The target is imidazole glycerol phosphate synthase subunit HisH from Bacillus cereus.

Target sequence: MIAIIDYGMGNIRSVEQALKYIGAEYIVTSNKKEILRSDGVILPGVGAFPKAMDVLEERDLVCVLKEVCDIGKPLLGICLGMQLLFERSEELKDCSGLGLLPGEIRKLKVSYKIPHMGWNELRKEREFPLWNGLVDGSFVYYVHSYYADCPDEIVCGVSDYGMQVPGFVAKGNVFGAQFHPEKSGEIGMQILKNFQGVVEAWKSSQLSI

Starting binder sequence: QEEKIELTEEELEKYEKALDKVIEAMYEEPLVPEQPGKDGRPNYKAMHRLGKRLIEEDGDEEVTPEGFKRFLRYLKQ

The predicted pose of the binder on its target:
Amino acid sequence: MIAIIDYGMGNIRSVEQALKYIGAEYIVTSNKKEILRSDGVILPGVGAFPKAMDVLEERDLVCVLKEVCDIGKPLLGICLGMQLLFERSEELKDCSGLGLLPGEIRKLKVSYKIPHMGWNELRKEREFPLWNGLVDGSFVYYVHSYYADCPDEIVCGVSDYGMQVPGFVAKGNVFGAQFHPEKSGEIGMQILKNFQGVVEAWKSSQLSI
Amino acid sequence: QEEKIELTEEELEKYEKALDKVIEAMYEEPLVPEQPGKDGRPNYKAMHRLGKRLIEEDGDEEVTPEGFKRFLRYLKQ
Repeated sequence: MIAIIDYGMGNIRSVEQALKYIGAEYIVTSNKKEILRSDGVILPGVGAFPKAMDVLEERDLVCVLKEVCDIGKPLLGICLGMQLLFERSEELKDCSGLGLLPGEIRKLKVSYKIPHMGWNELRKEREFPLWNGLVDGSFVYYVHSYYADCPDEIVCGVSDYGMQVPGFVAKGNVFGAQFHPEKSGEIGMQILKNFQGVVEAWKSSQLSI
Repeated sequence: QEEKIELTEEELEKYEKALDKVIEAMYEEPLVPEQPGKDGRPNYKAMHRLGKRLIEEDGDEEVTPEGFKRFLRYLKQ
């Protein structure tokens, strides 16, 4: 079962519908016990990084997300949710993130329109479970003004938008997509199905304990 | 022939919400005839047709089929 964290920052309906579409079992929740009882976690989000961190702290979700990471439970951050996984952001003000991934969130510095909005090609940088069954250069839907300035070793996929934009990141059980898989058609559905596969593998490993 | 399209922050916000409804409908309706390709390439014509229908059904005067078409062109540039 996948827990979708509802902390009031963004429209989770698209994520729910995507999980329904692929036949995944899920719950929409902000309850700590339900999150910890789940087999995998999706942290969605749109909006400003500092506001999202304030809300996560207010609802005592920062500690829960760190515990999810510590026990090895699969965690996927989507768009703002991916950005929150990093150590800090310069959006609006200097703000600490969850610190689950190395790096910081910086504003796009390109000559193209900002936000980076629309479909763009996603190129493979490293094999990791979310690439399973995907064609290199598949299109995914972006809408963001900030990007992850992070070490190359966690970058699993990139898009070209006047600079190399990290689209996929991963370290251990922590995954991130700067784009919206829930809005990326069949490619996005396959990405979410691949994450479901990671969740099922983790769940199976826990049953032997 | 590339005429640059500029949209205000308010226009982007309104029409992104309209796009969200289109995307949701494309996966919920069993009769949607055109899906994104296997590589995820967008089908702008299908999105425009479905968007026009949904906008006209909703009756929101701030969001128009013409505005949505212009928004999709903005996304392509």

All structures and binding outcomes here are predictions from computer models, not measurements.

## Design 1: Positions 24 and 74

Would Glu24Leu and Tyr74Glu be worth keeping in the binder? Not especially; predicted binding barely changes, so the starting sequence remains the incumbent, the best design so far.

In helix 1, Glu24 rests against the target's Gln17, while leucine also reaches Arg13 and Ser14. In helix 3, glutamate gives up Tyr74's contact with target Lys113. A gain may offset a loss, or neither may matter much.

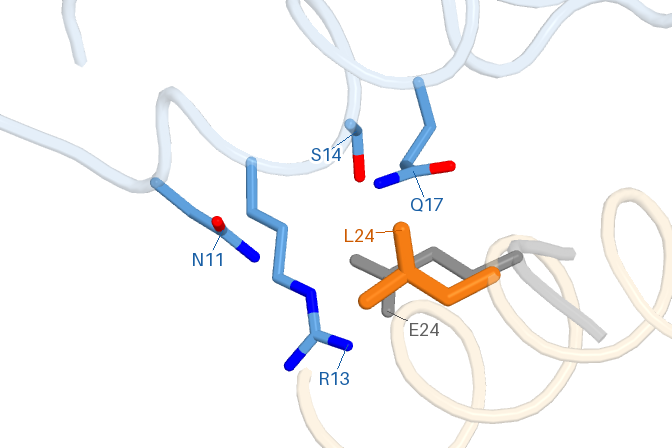
Glu24Leu, with the old side chain gray, the new one orange, and target Asn11, Arg13, Ser14 and Gln17 blue. Dashes in these pictures mark polar contacts in a single prediction; a bond that most other predictions lack is treated as absent in the text.

## Design 2: Position 36

Suppose Pro36Tyr were present. Would the model show a poorer binder? No, a better one, which becomes the incumbent.

This loop proline has no lasting contact with the target. Tyrosine lies against target Trp119, Ser184 and Gly185 and hydrogen-bonds to the backbone of Lys183. Its broad ring probably helps by covering surface that proline leaves unused.

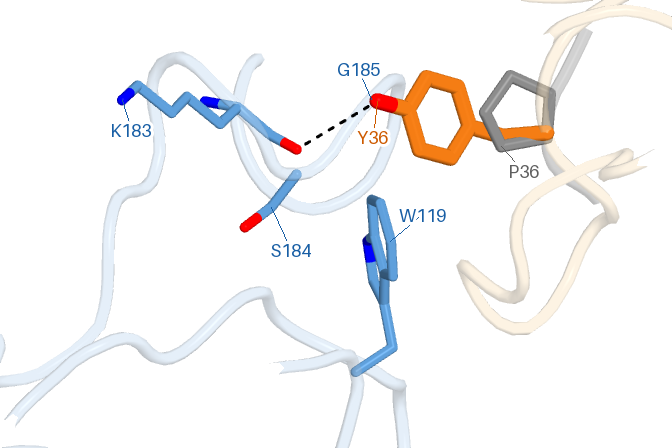
Pro36Tyr beside target Trp119, Lys183, Ser184 and Gly185.

## Design 3: Positions 19 and 36

Compare a design carrying Leu19Phe and Tyr36Phe with the incumbent: which is predicted to bind more tightly? The incumbent, so neither substitution is kept.

In helix 1, Leu19 touches target Trp119 and Tyr141, but phenylalanine here meets only Tyr141. Binder residue 36 loses its hydrogen bond and shifts from target Trp119 and Ser184 toward Glu186, retaining Gly185. Reduced coverage of Trp119 may explain the decline, though neither substitution can be blamed alone.

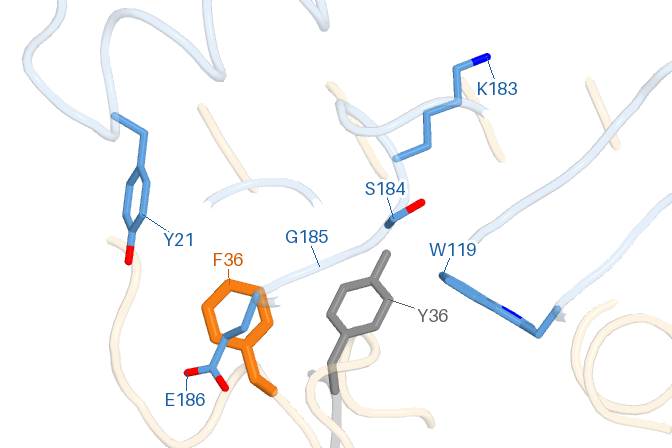
Tyr36Phe with target Tyr21, Trp119 and Lys183 through Glu186.

## Design 4: Position 35

If Gln35Leu were adopted, would it be worth keeping? Yes, predicted binding improves, and it joins Pro36Tyr in the incumbent.

Neither glutamine nor leucine at this loop position touches the target consistently, so the contacts do not explain the gain.

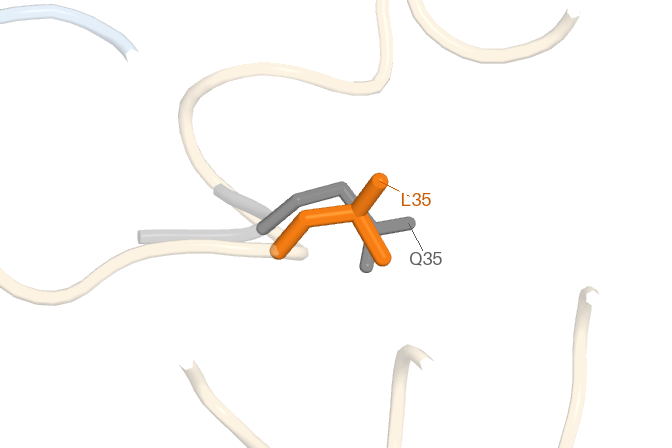
Gln35Leu, with no target residue near enough to draw.

## Design 5: Position 16

With Glu16Ile, would the binder be expected to fare worse? No, about as well as before, and the incumbent stands.

Glu16, in helix 1, only grazes target Met117, Tyr141 and Val143. Isoleucine settles against Met117, a reasonable nonpolar pairing, but binder Glu24 and Leu75 lose touch with target Gln17 and Gly118, respectively. These changes may balance out.

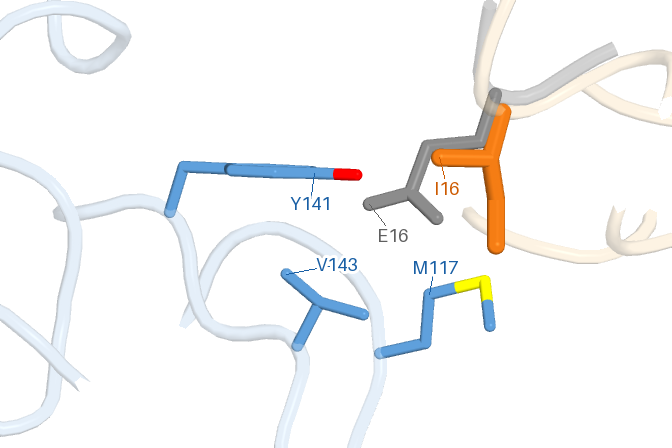
Glu16Ile near target Met117, Tyr141 and Val143.

## Design 6: Positions 39 and 75

Which binds more tightly in the model, the incumbent or a design with Asp39Met and Leu75Tyr? The incumbent, by a wide margin.

Loop residue 39 keeps its backbone hydrogen bond to target Phe139, while its packing moves from that residue to Val135, Gly137 and Ser138. In helix 3, Tyr75 retains leucine's contacts with target Met117, Gly118 and Trp119 and adds a hydrogen bond to Tyr141. However, binder Val32 parts from target Tyr21, Gly185 and Glu186. The added bulk may disturb the loop's fit, although the two substitutions cannot be judged separately.

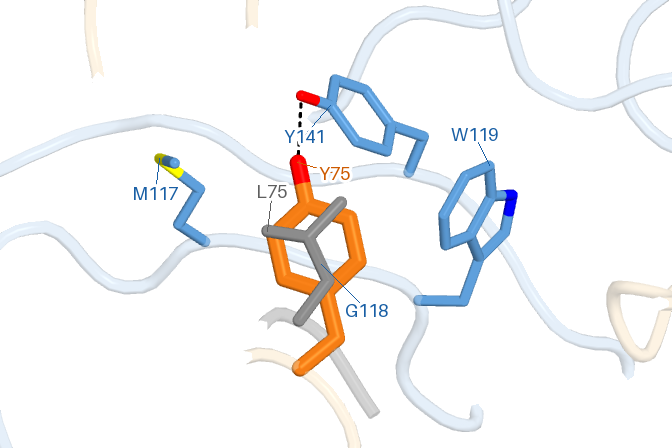
Leu75Tyr with target Met117, Gly118, Trp119 and Tyr141.

## Design 7: Position 24

Would Glu24Asp be worth adopting? No, predicted binding declines.

In the incumbent, Glu24 forms a salt bridge with target Arg13, hydrogen-bonds to Asn11, and meets Gln17 through packing and a backbone hydrogen bond. The shorter aspartate keeps the salt bridge but trades the other partners for a hydrogen bond to target Ser14. Since leucine is tolerated in Design 1, alongside another substitution, packing along this target helix may matter more than charge.

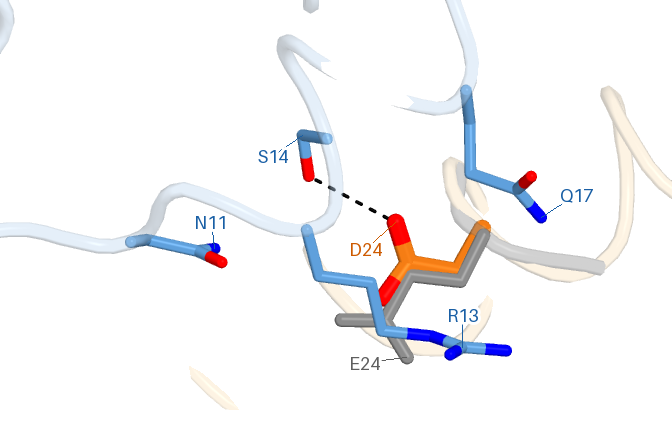
Glu24Asp beside target Asn11, Arg13, Ser14 and Gln17.

## Design 8: Position 36

Suppose Tyr36Phe were made alone. Would modeled binding weaken? No, it stays about the same, and the incumbent keeps tyrosine.

Phenylalanine lacks the hydroxyl that bonds to the target's Lys183 backbone, yet it still covers Trp119, Ser184 and Gly185. This suggests that the ring supplies most of the advantage over proline, and that removing the hydroxyl does not by itself explain Design 3.

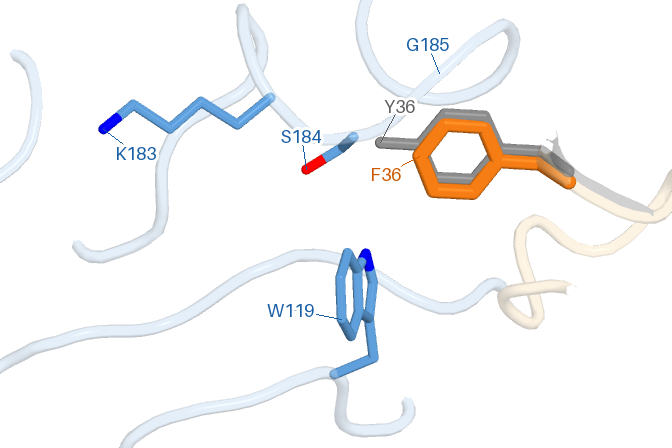
Tyr36Phe near target Trp119, Lys183, Ser184 and Gly185.

## Design 9: Position 42

Set Pro42Tyr against the incumbent: which has the stronger predicted binding? The incumbent, by far.

Both residues touch target Trp119, and tyrosine adds a hydrogen bond to the Lys183 backbone. Meanwhile, binder Leu19 loses target Trp119, and binder Val32 loses target Gly185 and Glu186. The compact, rigid proline may hold its loop in a shape that tyrosine disrupts.

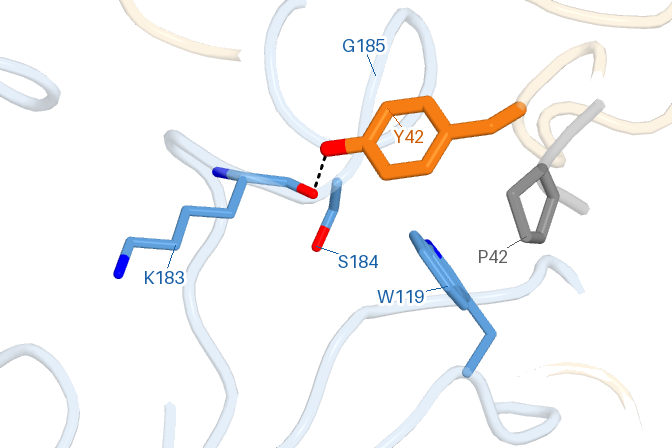
Pro42Tyr with target Trp119, Lys183, Ser184 and Gly185.

## Design 10: Position 71

If Phe71Ala were introduced, would it earn its place? No, computed binding falls.

Phe71, in helix 3, leans on target Met117, whereas alanine makes no lasting contact. Aromatic rings pair well with methionine's sulfur-containing side chain, so losing this pairing is a plausible cause. Binder Leu19 also slips away from target Trp119.

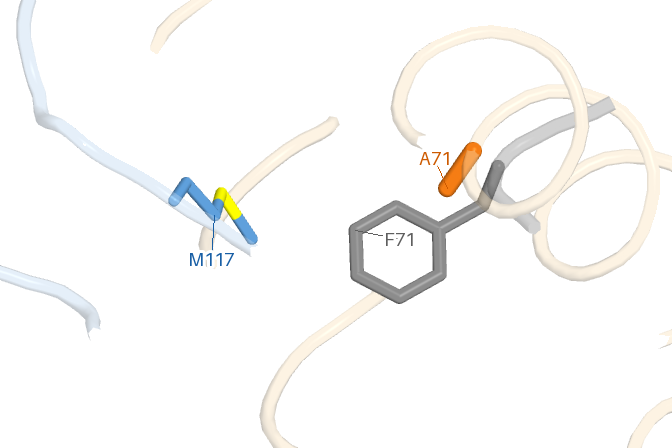
Phe71Ala beside target Met117.

## Design 11: Position 75

Would Leu75Met make this a poorer binder? No, it is predicted to be about as good, and leucine stays.

Methionine touches the same target residues, Met117, Gly118 and Trp119. A flexible nonpolar side chain of similar size apparently fills this spot as well as leucine does.

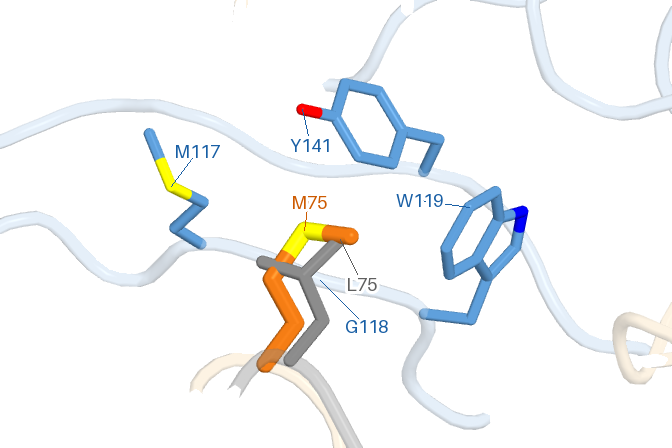
Leu75Met near target Met117, Gly118, Trp119 and Tyr141.

## Design 12: Position 28

Compare the Glu28His design with the incumbent: which is expected to bind more tightly? Neither; they look equivalent, so the incumbent remains.

In helix 1, glutamate's salt bridge with target Arg13 gives way to a histidine hydrogen bond with Gln17. One polar interaction may replace the other, or both may contribute little.

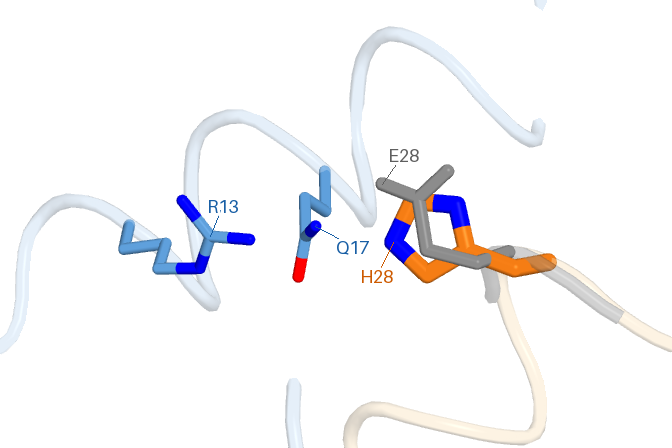
Glu28His with target Arg13 and Gln17.

## Design 13: Position 27

Would Tyr27Phe be worth carrying forward? Not especially; modeled binding hardly moves, and tyrosine stays.

Either ring, projecting from helix 1, nestles among target Gln17, Ala18, Tyr21 and Met189. Phenylalanine forfeits the hydrogen bond to the target's Glu182 backbone. The ring seems to matter more than the hydroxyl, although new contacts from binder Leu31 to target Tyr21, Gly185 and Glu186 could mask a cost.

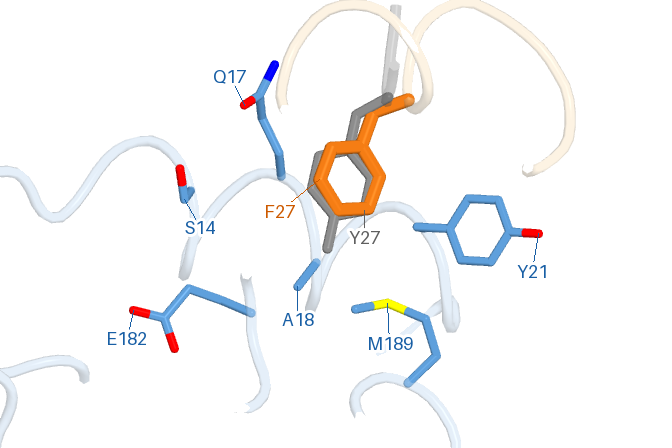
Tyr27Phe among target Gln17, Ala18, Tyr21, Glu182 and Met189.

## Design 14: Positions 19 and 33

Suppose Leu19Phe and Pro33Ser were both present. Would the prediction be a poorer binder? No, a better one, and both enter the incumbent.

Like leucine, Phe19 contacts target Trp119 and Tyr141, whereas in Design 3 it misses Trp119. Loop residue 33 has no persistent target contact before or after, but nearby binder Pro30 now meets target Tyr21. The larger ring may suit its aromatic neighbors, or serine may let the loop adjust. Neither substitution is tested alone, so the credit belongs to the pair.

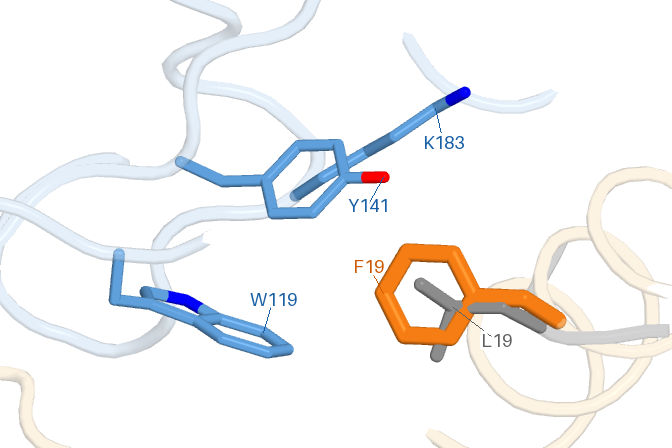
Leu19Phe beside target Trp119, Tyr141 and Lys183.

## What the predictions favor

Design 14 is the best overall. It carries Leu19Phe, Pro33Ser, Gln35Leu and Pro36Tyr, and its confidently modeled interface is predicted to bind far better than the start.

Final binder sequence: QEEKIELTEEELEKYEKAFDKVIEAMYEEPLVSELYGKDGRPNYKAMHRLGKRLIEEDGDEEVTPEGFKRFLRYLKQ

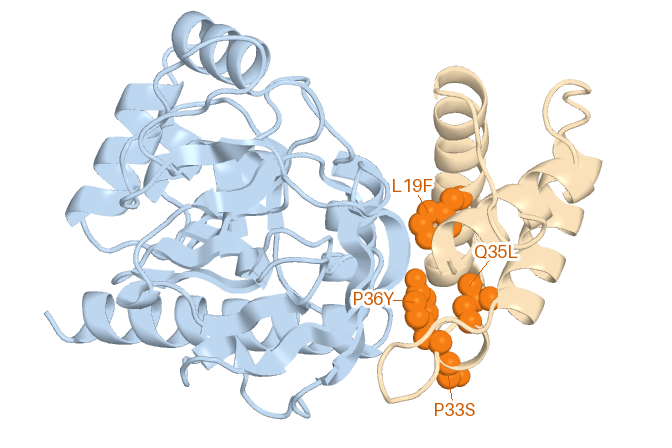
The final complex, with the target pale blue, the binder pale orange and the substituted side chains as orange spheres.

The predictions favor nonpolar coverage of the target's Trp119, Tyr141 and Met117. On the binder, that means an aromatic ring at 36, proline at 42, phenylalanine at 71, and leucine or methionine at 75. Phenylalanine at 19 is favored together with serine at 33, and leucine at 35 helps without a steady target contact.

Against the target's helices, the models accept tyrosine or phenylalanine at binder position 27 and glutamate or histidine at 28, and they prefer glutamate to aspartate at 24. Binder Asp20 forms a salt bridge with target Lys183, and binder Asp39 bonds backbone to backbone with target Phe139, though neither interaction's importance is tested.

The predictions disfavor shortening binder residues 24 or 71, placing tyrosine at 42, and combining either Asp39Met with Leu75Tyr or Leu19Phe with Tyr36Phe. An extra hydrogen bond appears to be a poor trade when existing packing is lost with it.